The starting design is a 68-residue minibinder modelled against an ABC transporter domain-containing protein. It lays its first strand alongside a target strand and rests its first helix on the adjoining side chains, while its second strand and tail reach across a neighbouring patch. All structures and outcomes here are computed, with effects on binding inferred from scored models of the complex rather than measured.

Target sequence: MVFQGFNLLSRRTVYGNVALPLEIAGVAKAEIPARVERLLALVGLEHLRDRYPSQISGGQKQRVGIARALANNPDVLLSDEATSALDPETTHNILALLRDINRKTGVTVVMITHQMEVVRERA

Starting binder sequence: SARARRLRRIALLVSVARRIARENPGPIAITILTSRAVVRDPVMIRRRRELQREFPGLDLRAVANPPQ

Co-folded model of the target and the binder:
């Protein structure tokens, strides 16, 4: 069982934060760069790979979180409404991103809304 | 209280994950993206372990979403 219950590490870049779960999971060292680059491209952060968490927006931090959640290739990403505590415009952009990720990878995204116990497919 | 709100969130997430696992027999990997407080809560850790025992094909992980 892998626990990924830590915030972004302020002393690691965006790249380093996405790489860490793969390192912990024992992914081969030679494989990590390609896996991280793919995850960053998937969440639209490839141009910020060398930035630190203090240098990126809340919405960009959210995208790093999504990349970390996708690192182990889940079948289902279950996102609760705590991930949508962003402003309406940023929330819209994250939802659009999740639809794009579903389209590109086939991962099923289930969003839990404030007032509903509902399995919602975001495909 | 913050603890009470967290426990309600855990119950909801576990309920949804159980439903998904029940509806998808066989190997399935579910990653929950939620707050750090939820991921690290001992109740969450115990409930995830219980679900994996209930559904041997389930790989259930939790990943902390960074704060805004």
């Amino acid at each position: 069982m892998v626990f990924q219950g830590f915030n972004l590490l302020s002393r690691r870049t965006v790249y380093g934060n996405v790489a860490l779960p793969l390192e912990i999971a024992g992914v081969a060292k030679a494989e990590i760069p390609a896996r991280v680059e793919r995850l960053l491209a998937l969440v639209g952060l490839e141009h910020l790979r060398d930035r630190y968490p203090s240098q990126i927006s809340g919405g960009q931090k959210q995208r790093v979180g999504i990349a970390r959640a996708l690192a182990n290739n889940p079948d289902v990403l279950l996102s609760d409404e705590a991930t949508s505590a962003l402003d309406p415009e940023t929330t819209h952009n994250i939802l659009a991103l999740l639809r794009d990720i579903n389209r590109k990878t086939g991962v099923t995204v289930v969003m839990i809304t404030h007032q509903m116990e509902v399995v919602r497919e975001r495909a | 209280s913050a603890r009470a709100r967290r426990l309600r969130r855990i119950a909801l997430l576990v309920s949804v994950a159980r439903r998904i696992a029940r509806e998808n027999p066989g190997p399935i990997a579910i990653t929950i993206l939620t707050s750090r407080a939820v991921v690290r809560d001992p109740v969450m850790i115990r409930r995830r372990r219980e679900l994996q025992r209930e559904f041997p094909g389930l790989d259930l992980r939790a990943v902390a979403n960074p704060p805004q």

Binder Ala29, Thr31 and Leu33 make backbone hydrogen bonds along the target's Asp75 to Asp80 stretch. From the binder's first helix, Leu12, Leu13, Val16 and Ile20 cover a hydrophobic surface formed by target Val76, Leu78 and Ile112, and Arg9 forms a salt bridge with target Glu81. Further along, binder Val63 sits on target Gln4 and Ala69, and Pro66 on target Leu8, Lys61 and Gly65. Every edit below is made in the binder and compared with the parent, meaning the best design up to that point.

Trial 1 is Gln68His, which is predicted to be neutral. The glutamine at the binder's tip lies against target Ala85 and Leu86. Histidine keeps Leu86, touches Gly58 and hydrogen-bonds to the Ser84 backbone. Elsewhere, binder Thr31 gains a hydrogen bond to target Asn72, while Arg9 loses its salt bridge. The gains and losses may simply cancel, and the parent stays.

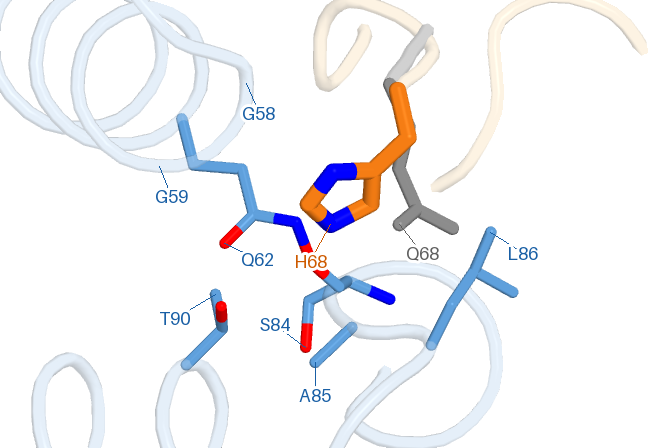
Gln68His near target Gly58, Ser84, Ala85 and Leu86, with the old side chain in gray, the new one in orange and target residues in blue. Here and below, any dashes link polar atoms that lie close in one sampled model; the text counts only contacts that most of the models share.

Trial 2 makes Thr34Arg, and the modelled interface deteriorates sharply. Threonine hydrogen-bonds to target Asp80 at the end of the paired strand. Arginine forms salt bridges with Asp80 and Glu81, which sounds attractive, but the binder shifts. Its Leu33 loses the backbone hydrogen bond to Asp80, and its Val39 leaves target Gly5. Accommodating the long side chain probably costs more in strand pairing than the charge pairs return.

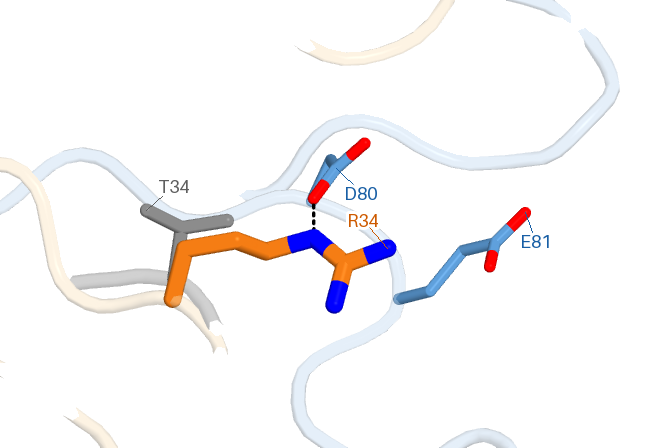
Thr34Arg beside target Asp80 and Glu81.

In trial 3, Arg40Ala is predicted to be helpful. The arginine, in the binder's second helix, only grazes target Gly5, and alanine makes no lasting contact, so the contacts don't explain the gain. Replacing a flexible, charged side chain with a good helix former may steady this region. The edit is carried forward.

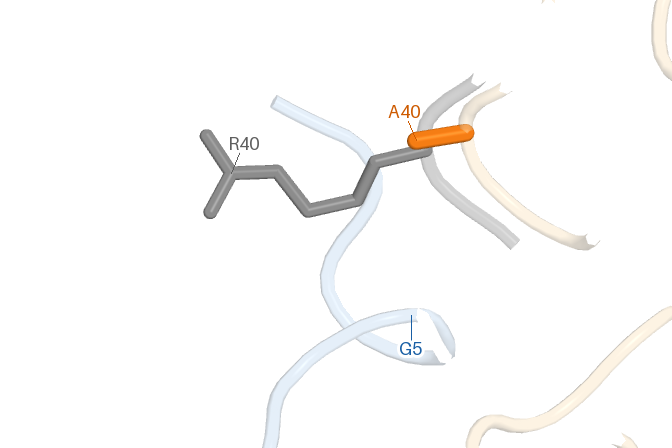
Arg40Ala and target Gly5.

Trial 4, Ile20His, is expected to hurt. Isoleucine rests on target Val76, a natural match between branched hydrocarbons. With histidine the binder adopts a different pose, in which this residue meets target Ile112 instead. The polar ring is presumably a poorer partner for the original hydrophobic spot, and the edit is dropped.

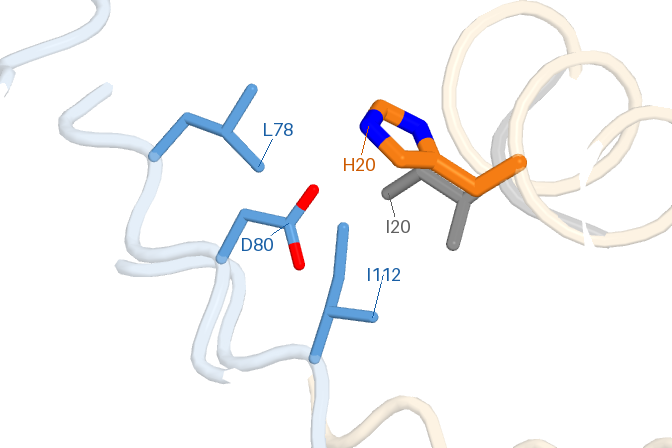
Ile20His with target Leu78, Asp80 and Ile112, the old binder laid onto the new pose.

Trial 5 combines Ile28Leu + Thr34Ile + Arg61His + Ala64Gly and is far inferior by the score. In the parent, these positions touch target Asp75, Asp80, Asn72 and Gly5 respectively, and the Ala64 backbone also hydrogen-bonds to target Arg68. The variant cannot be placed on the target with confidence, so there are no reliable new contacts to compare. Isoleucine lacks threonine's hydroxyl and glycine tends to loosen a strand, but no single edit can be blamed.

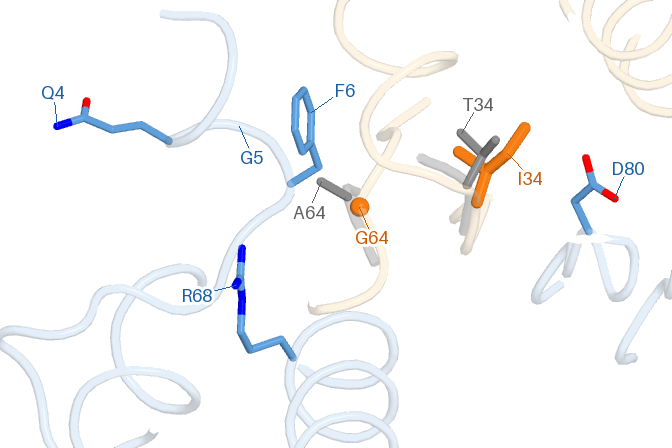
Ala64Gly and Thr34Ile with target Gln4, Gly5, Phe6, Arg68 and Asp80.

Arg9Gly, trial 6, is predicted to be strongly deleterious. Arginine lies against target Asp80 and Glu81 and pairs its charge with the latter. Glycine has no stable contact, and the binder docks differently. The edit removes both charge and packing while putting a poor helix former into the first helix, and any of these could contribute.

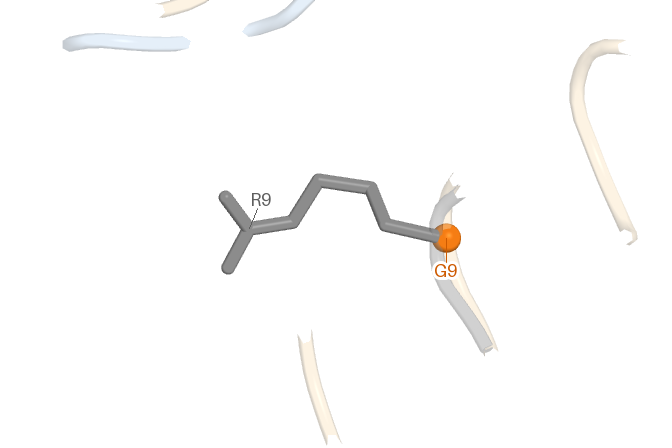
Arg9Gly, with the old binder laid onto the new pose and no target residue near enough to draw.

With Val63Leu in trial 7, the modelled interface deteriorates badly. The parent's valine fits against Arg68 and Ala69 on a target helix. Leucine ends up without a consistent partner, in a different binding pose. Although the change looks conservative, leucine reaches further and favors strands less than valine does, so this site probably needs a compact shape as well as hydrophobicity.

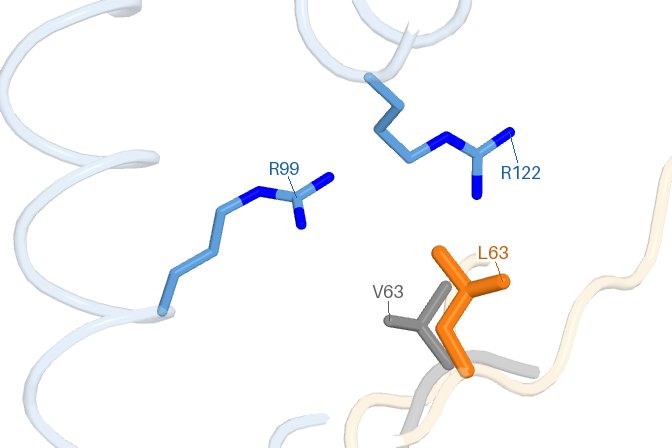
Val63Leu with target Arg99 and Arg122, the old binder laid onto the new pose.

Trial 8 introduces Ala29Asn + Arg61Glu + Ala62Ser + Pro67Asp, a set predicted to be very harmful. Asn29 preserves the backbone bonds to target Asp75 and Val76 and touches Pro74. Glu61 gives up the arginine's contact with target Asn72 and hydrogen-bonds to Gln4 instead. Ser62, like the alanine, is only marginally in contact, and Asp67 merely brushes target Asn7, where proline had packed. Binder Leu13 also comes off target Ile112. Packing is lost in separate places, but the damage cannot be divided among the edits.

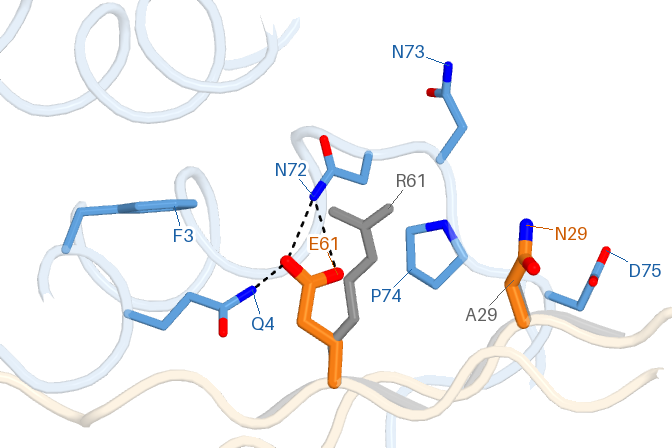
Ala29Asn and Arg61Glu near target Phe3, Gln4, Asn72, Pro74 and Asp75.

Trial 9 is Arg5Phe, and it is predicted to be harmless. Neither side chain at this position, early in the binder's first helix, holds a contact with the target. An aromatic ring with nothing to rest on apparently adds nothing, so the parent is retained.

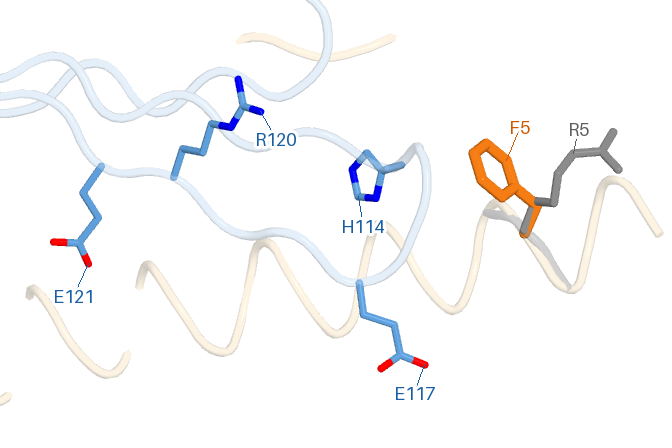
Arg5Phe with target His114, Glu117, Arg120 and Glu121.

Trial 10 puts Arg5Gln at the same position, and the modelled interface is essentially unchanged. Glutamine also stays clear of the target. Charged, aromatic and neutral polar residues all fare alike here, which suggests that the position contributes little. Arginine remains.

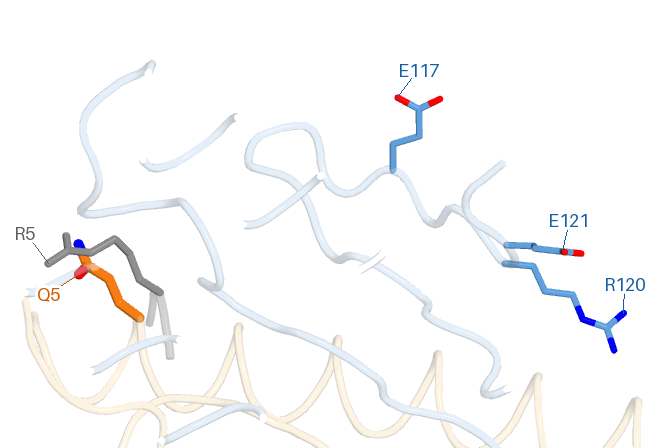
Arg5Gln with target Glu117, Arg120 and Glu121.

In trial 11, Ala29Val + Ile32Val + Pro66Ala + Gln68Ile is expected to hurt a great deal. Val29 keeps the strand's backbone bonds and Val32 still touches target Leu78. The visible losses are around the tail. Ala66 gives up proline's seat on target Leu8, Lys61 and Gly65 and only skims Gln62, while Ile68 loses glutamine's contacts with target Ala85 and Leu86. The pose shifts, and binder Ala64 leaves target Gly5. A loosened tail is a plausible cause, though the edits are not tested separately.

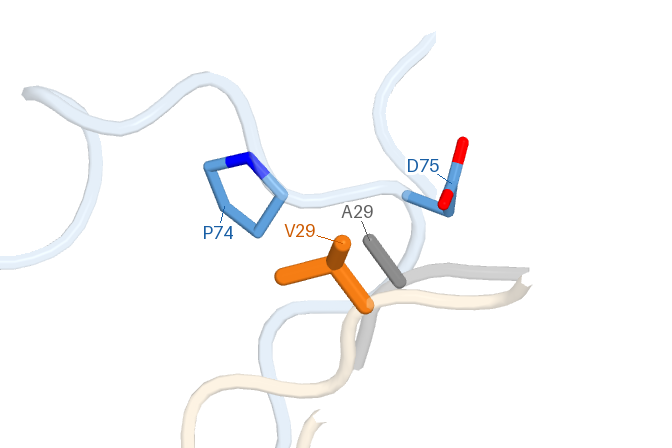
Ala29Val beside target Pro74 and Asp75.

Trial 12, Ile32Tyr, comes out far inferior by the score. Both residues contact target Leu78, so the contacts alone don't account for the drop. The position lies in the paired strand, and a large ring with a hydroxyl may fit badly where the binder's strand and helix converge on that leucine.

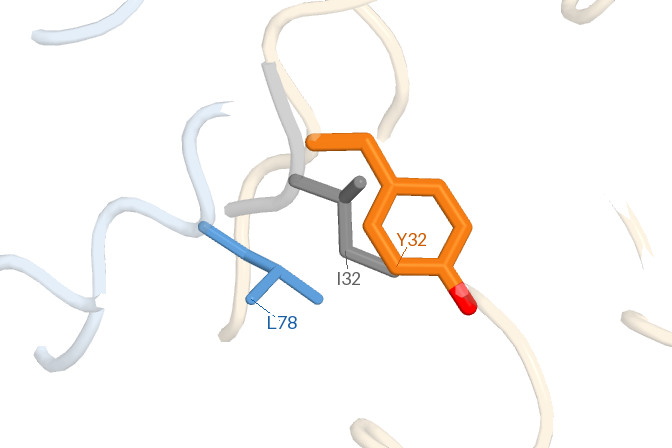
Ile32Tyr against target Leu78.

For trial 13 the edit is Asn65Met, and the modelled interface improves. In the parent, asparagine hydrogen-bonds to the backbone of target Glu81. Methionine trades that bond for packing against target Gln62, Ile66 and Thr83, although binder Pro67 loses touch with target Asn7. A flexible, nonpolar side chain seems well suited to covering Ile66 and the carbon atoms of its polar neighbours. This variant becomes the parent.

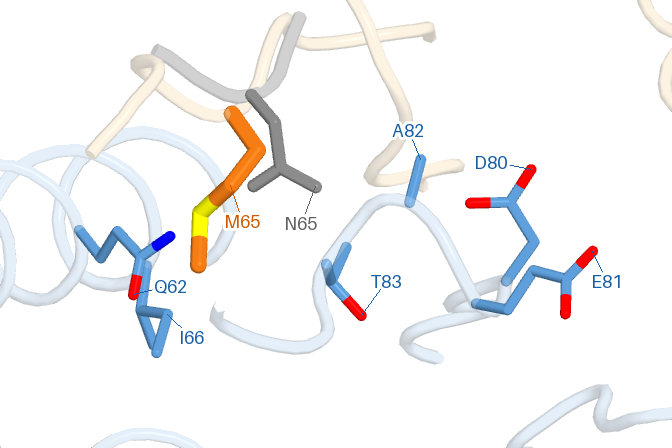
Asn65Met among target Gln62, Ile66, Glu81 and Thr83.

Trial 14 brings Arg3Tyr + Arg36Ala + Arg48Lys + Asp59Glu, which together are predicted to be beneficial. Binder positions 3 and 59 have no persistent target contact before or after. Arg36 had leaned on target Asn7, whereas alanine just brushes Gly5 and Asn7, and Lys48 loses the arginine's faint contact with target Gln4. Binder Gln68 newly reaches target Thr90. These small changes don't clearly explain the improvement or single out an edit, and all four are carried forward.

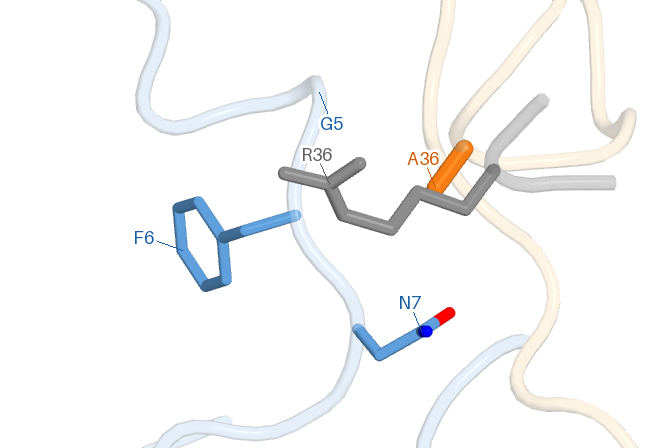
Arg36Ala near target Gly5, Phe6 and Asn7.

Met65Gln, in trial 15, is predicted to be harmful. Glutamine hydrogen-bonds to both the side chain and backbone of target Gln62 but lacks methionine's contact with Ile66. Elsewhere, binder Thr34 and Pro67 gain packing, while Leu13 and Leu33 lose their contacts with target Ile112 and Leu77. Both amides tried here fare worse than methionine, suggesting that nonpolar packing is worth more at this spot than hydrogen bonding. Methionine stays.

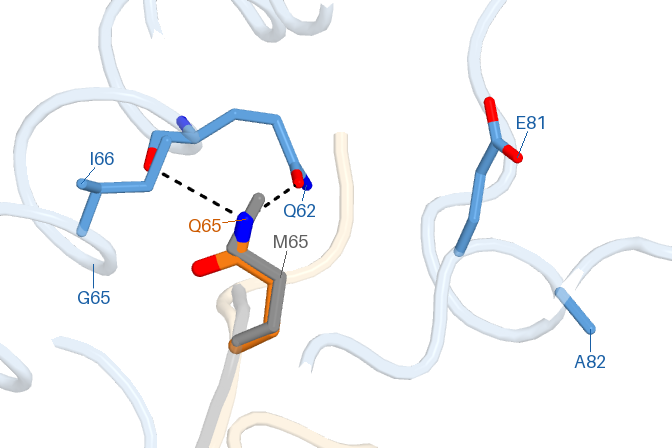
Met65Gln with target Gln62, Gly65, Ile66 and Glu81.

Trial 16 makes Arg9Glu, which is inferior by the score. The parent's arginine forms salt bridges with target Asp80 and Glu81, whereas glutamate puts a negative charge right beside Asp80. Binder Pro66 gains a backbone hydrogen bond to target Gln62, but Leu13 loses Asp80 and Ile112, and Leu33 loses Leu77. Taken with the glycine result, this points to a need for positive charge facing the acidic pair.

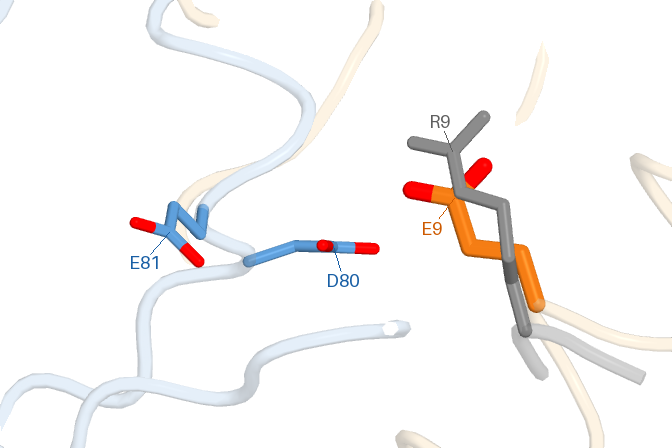
Arg9Glu beside target Asp80 and Glu81.

Under Leu12Tyr + Leu13Arg + Ala29Ile + Arg61Lys, trial 17, the modelled interface deteriorates severely. The leucines had covered target Ile112, with Leu13 also on Leu78 and Asp80, and neither replacement maintains a contact. Ile29 loses the backbone bonds to target Asp75 and Val76 and only grazes Met111, and Lys61 no longer reaches target Asn72. The binder shifts, also losing the links from Arg9 and Thr34 to target Asp80 and from Val16 to Ile112. Bulky, more polar residues on the helix's hydrophobic face are a likely problem, but the trial does not isolate them.

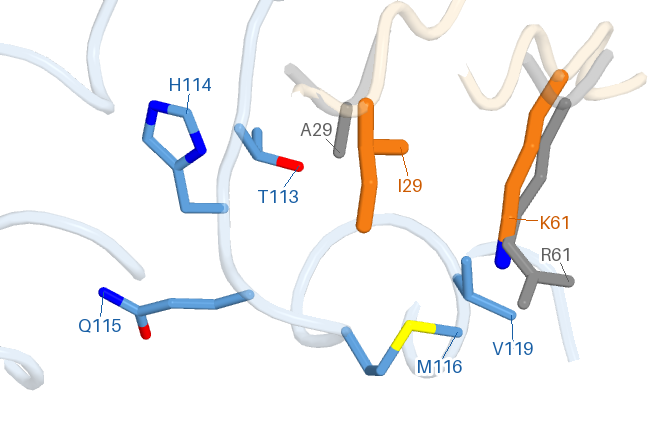
Ala29Ile and Arg61Lys with target Thr113, His114, Gln115, Met116 and Val119, the old binder laid onto the new pose.

Trial 18 is Arg61Tyr, and it is expected to hurt. Arginine lies against target Asn72, while tyrosine contacts target Val2 instead. Binder Val63 picks up target Gly5, but Leu33 loses Leu77 and Val39 loses Gly5. Every design that replaces this arginine fares worse than its parent, though only this one changes it alone. Its long, flexible reach to Asn72 may help seat the second strand.

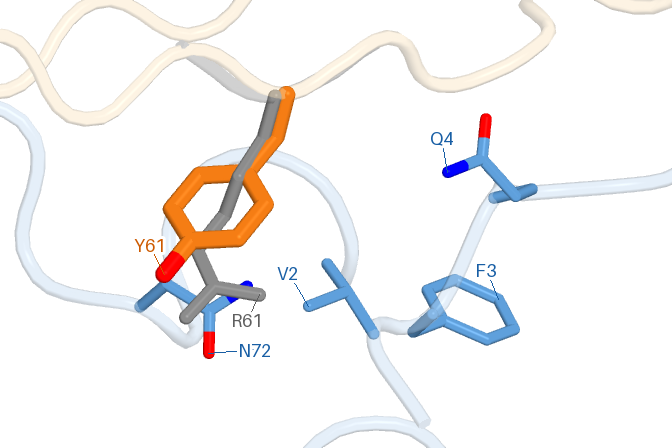
Arg61Tyr near target Val2, Phe3, Gln4 and Asn72.

In trial 19, Ala29Arg is predicted to be neutral. Arginine keeps alanine's backbone bonds to target Asp75 and Val76 and its contact with Pro74, and adds hydrogen bonds to the Asn72 and Asn73 backbones. Binder Thr31 and Glu59 also bond to Asn72 and Thr34 packs against Asp80, while Leu33 loses target Leu77. The position evidently has room for a long side chain, but exposed hydrogen bonds compete with water and may add little. The parent is kept.

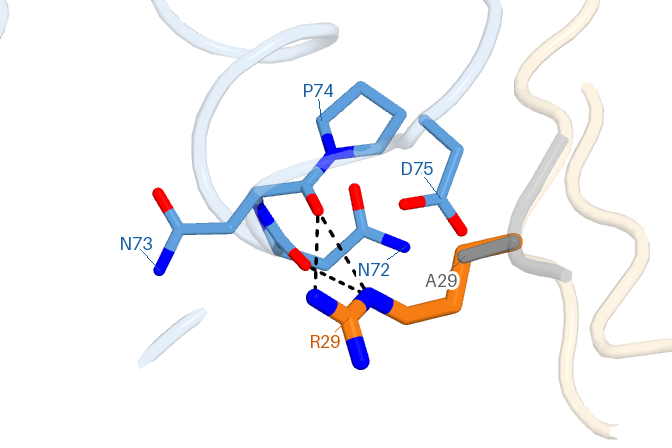
Ala29Arg beside target Asn72, Asn73, Pro74 and Asp75.

The best design overall is the one from trial 14, carrying Arg3Tyr + Arg36Ala + Arg40Ala + Arg48Lys + Asp59Glu + Asn65Met. It is far superior to the start by the score, and its interface is predicted with confidence.

Final binder sequence: SAYARRLRRIALLVSVARRIARENPGPIAITILTSAAVVADPVMIRRKRELQREFPGLELRAVAMPPQ

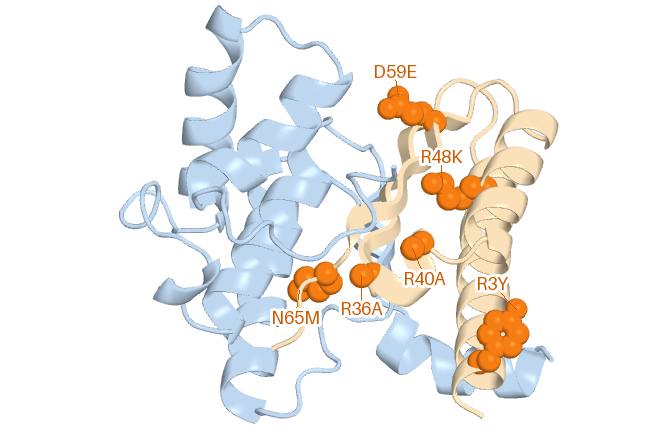
The whole final complex, with the target in pale blue, the binder in pale orange and side chains that differ from the start as orange spheres.

For this target, the predictions favor a binder strand at positions 29 to 33 that stays paired with the target's Asp75 to Asp80 stretch. Binder position 29 works mainly through its backbone and accepts alanine or arginine. Position 32 prefers isoleucine to tyrosine against target Leu78, and position 34 is best left as a small hydrogen-bonding threonine beside target Asp80. On the first helix, the models favor aliphatic residues at 12, 13, 16 and 20 over target Val76, Leu78 and Ile112, plus arginine at 9 facing Asp80 and Glu81.

On the binder's second strand and tail, the predictions favor arginine at 61 against target Asn72, a compact valine at 63 against Arg68 and Ala69, and methionine at 65 against Gln62 and Ile66. Binder Pro66 is probably worth keeping, although it is never changed alone. Binder position 5 is permissive, 68 tolerates histidine, and the peripheral position 40 does better as alanine than as arginine. The changes to avoid are extra bulk at binder positions 32, 34 and 63, polar residues on the helix's hydrophobic face, loss of the positive charge at 9, and new salt bridges or hydrogen bonds that come at the expense of strand pairing or nonpolar packing.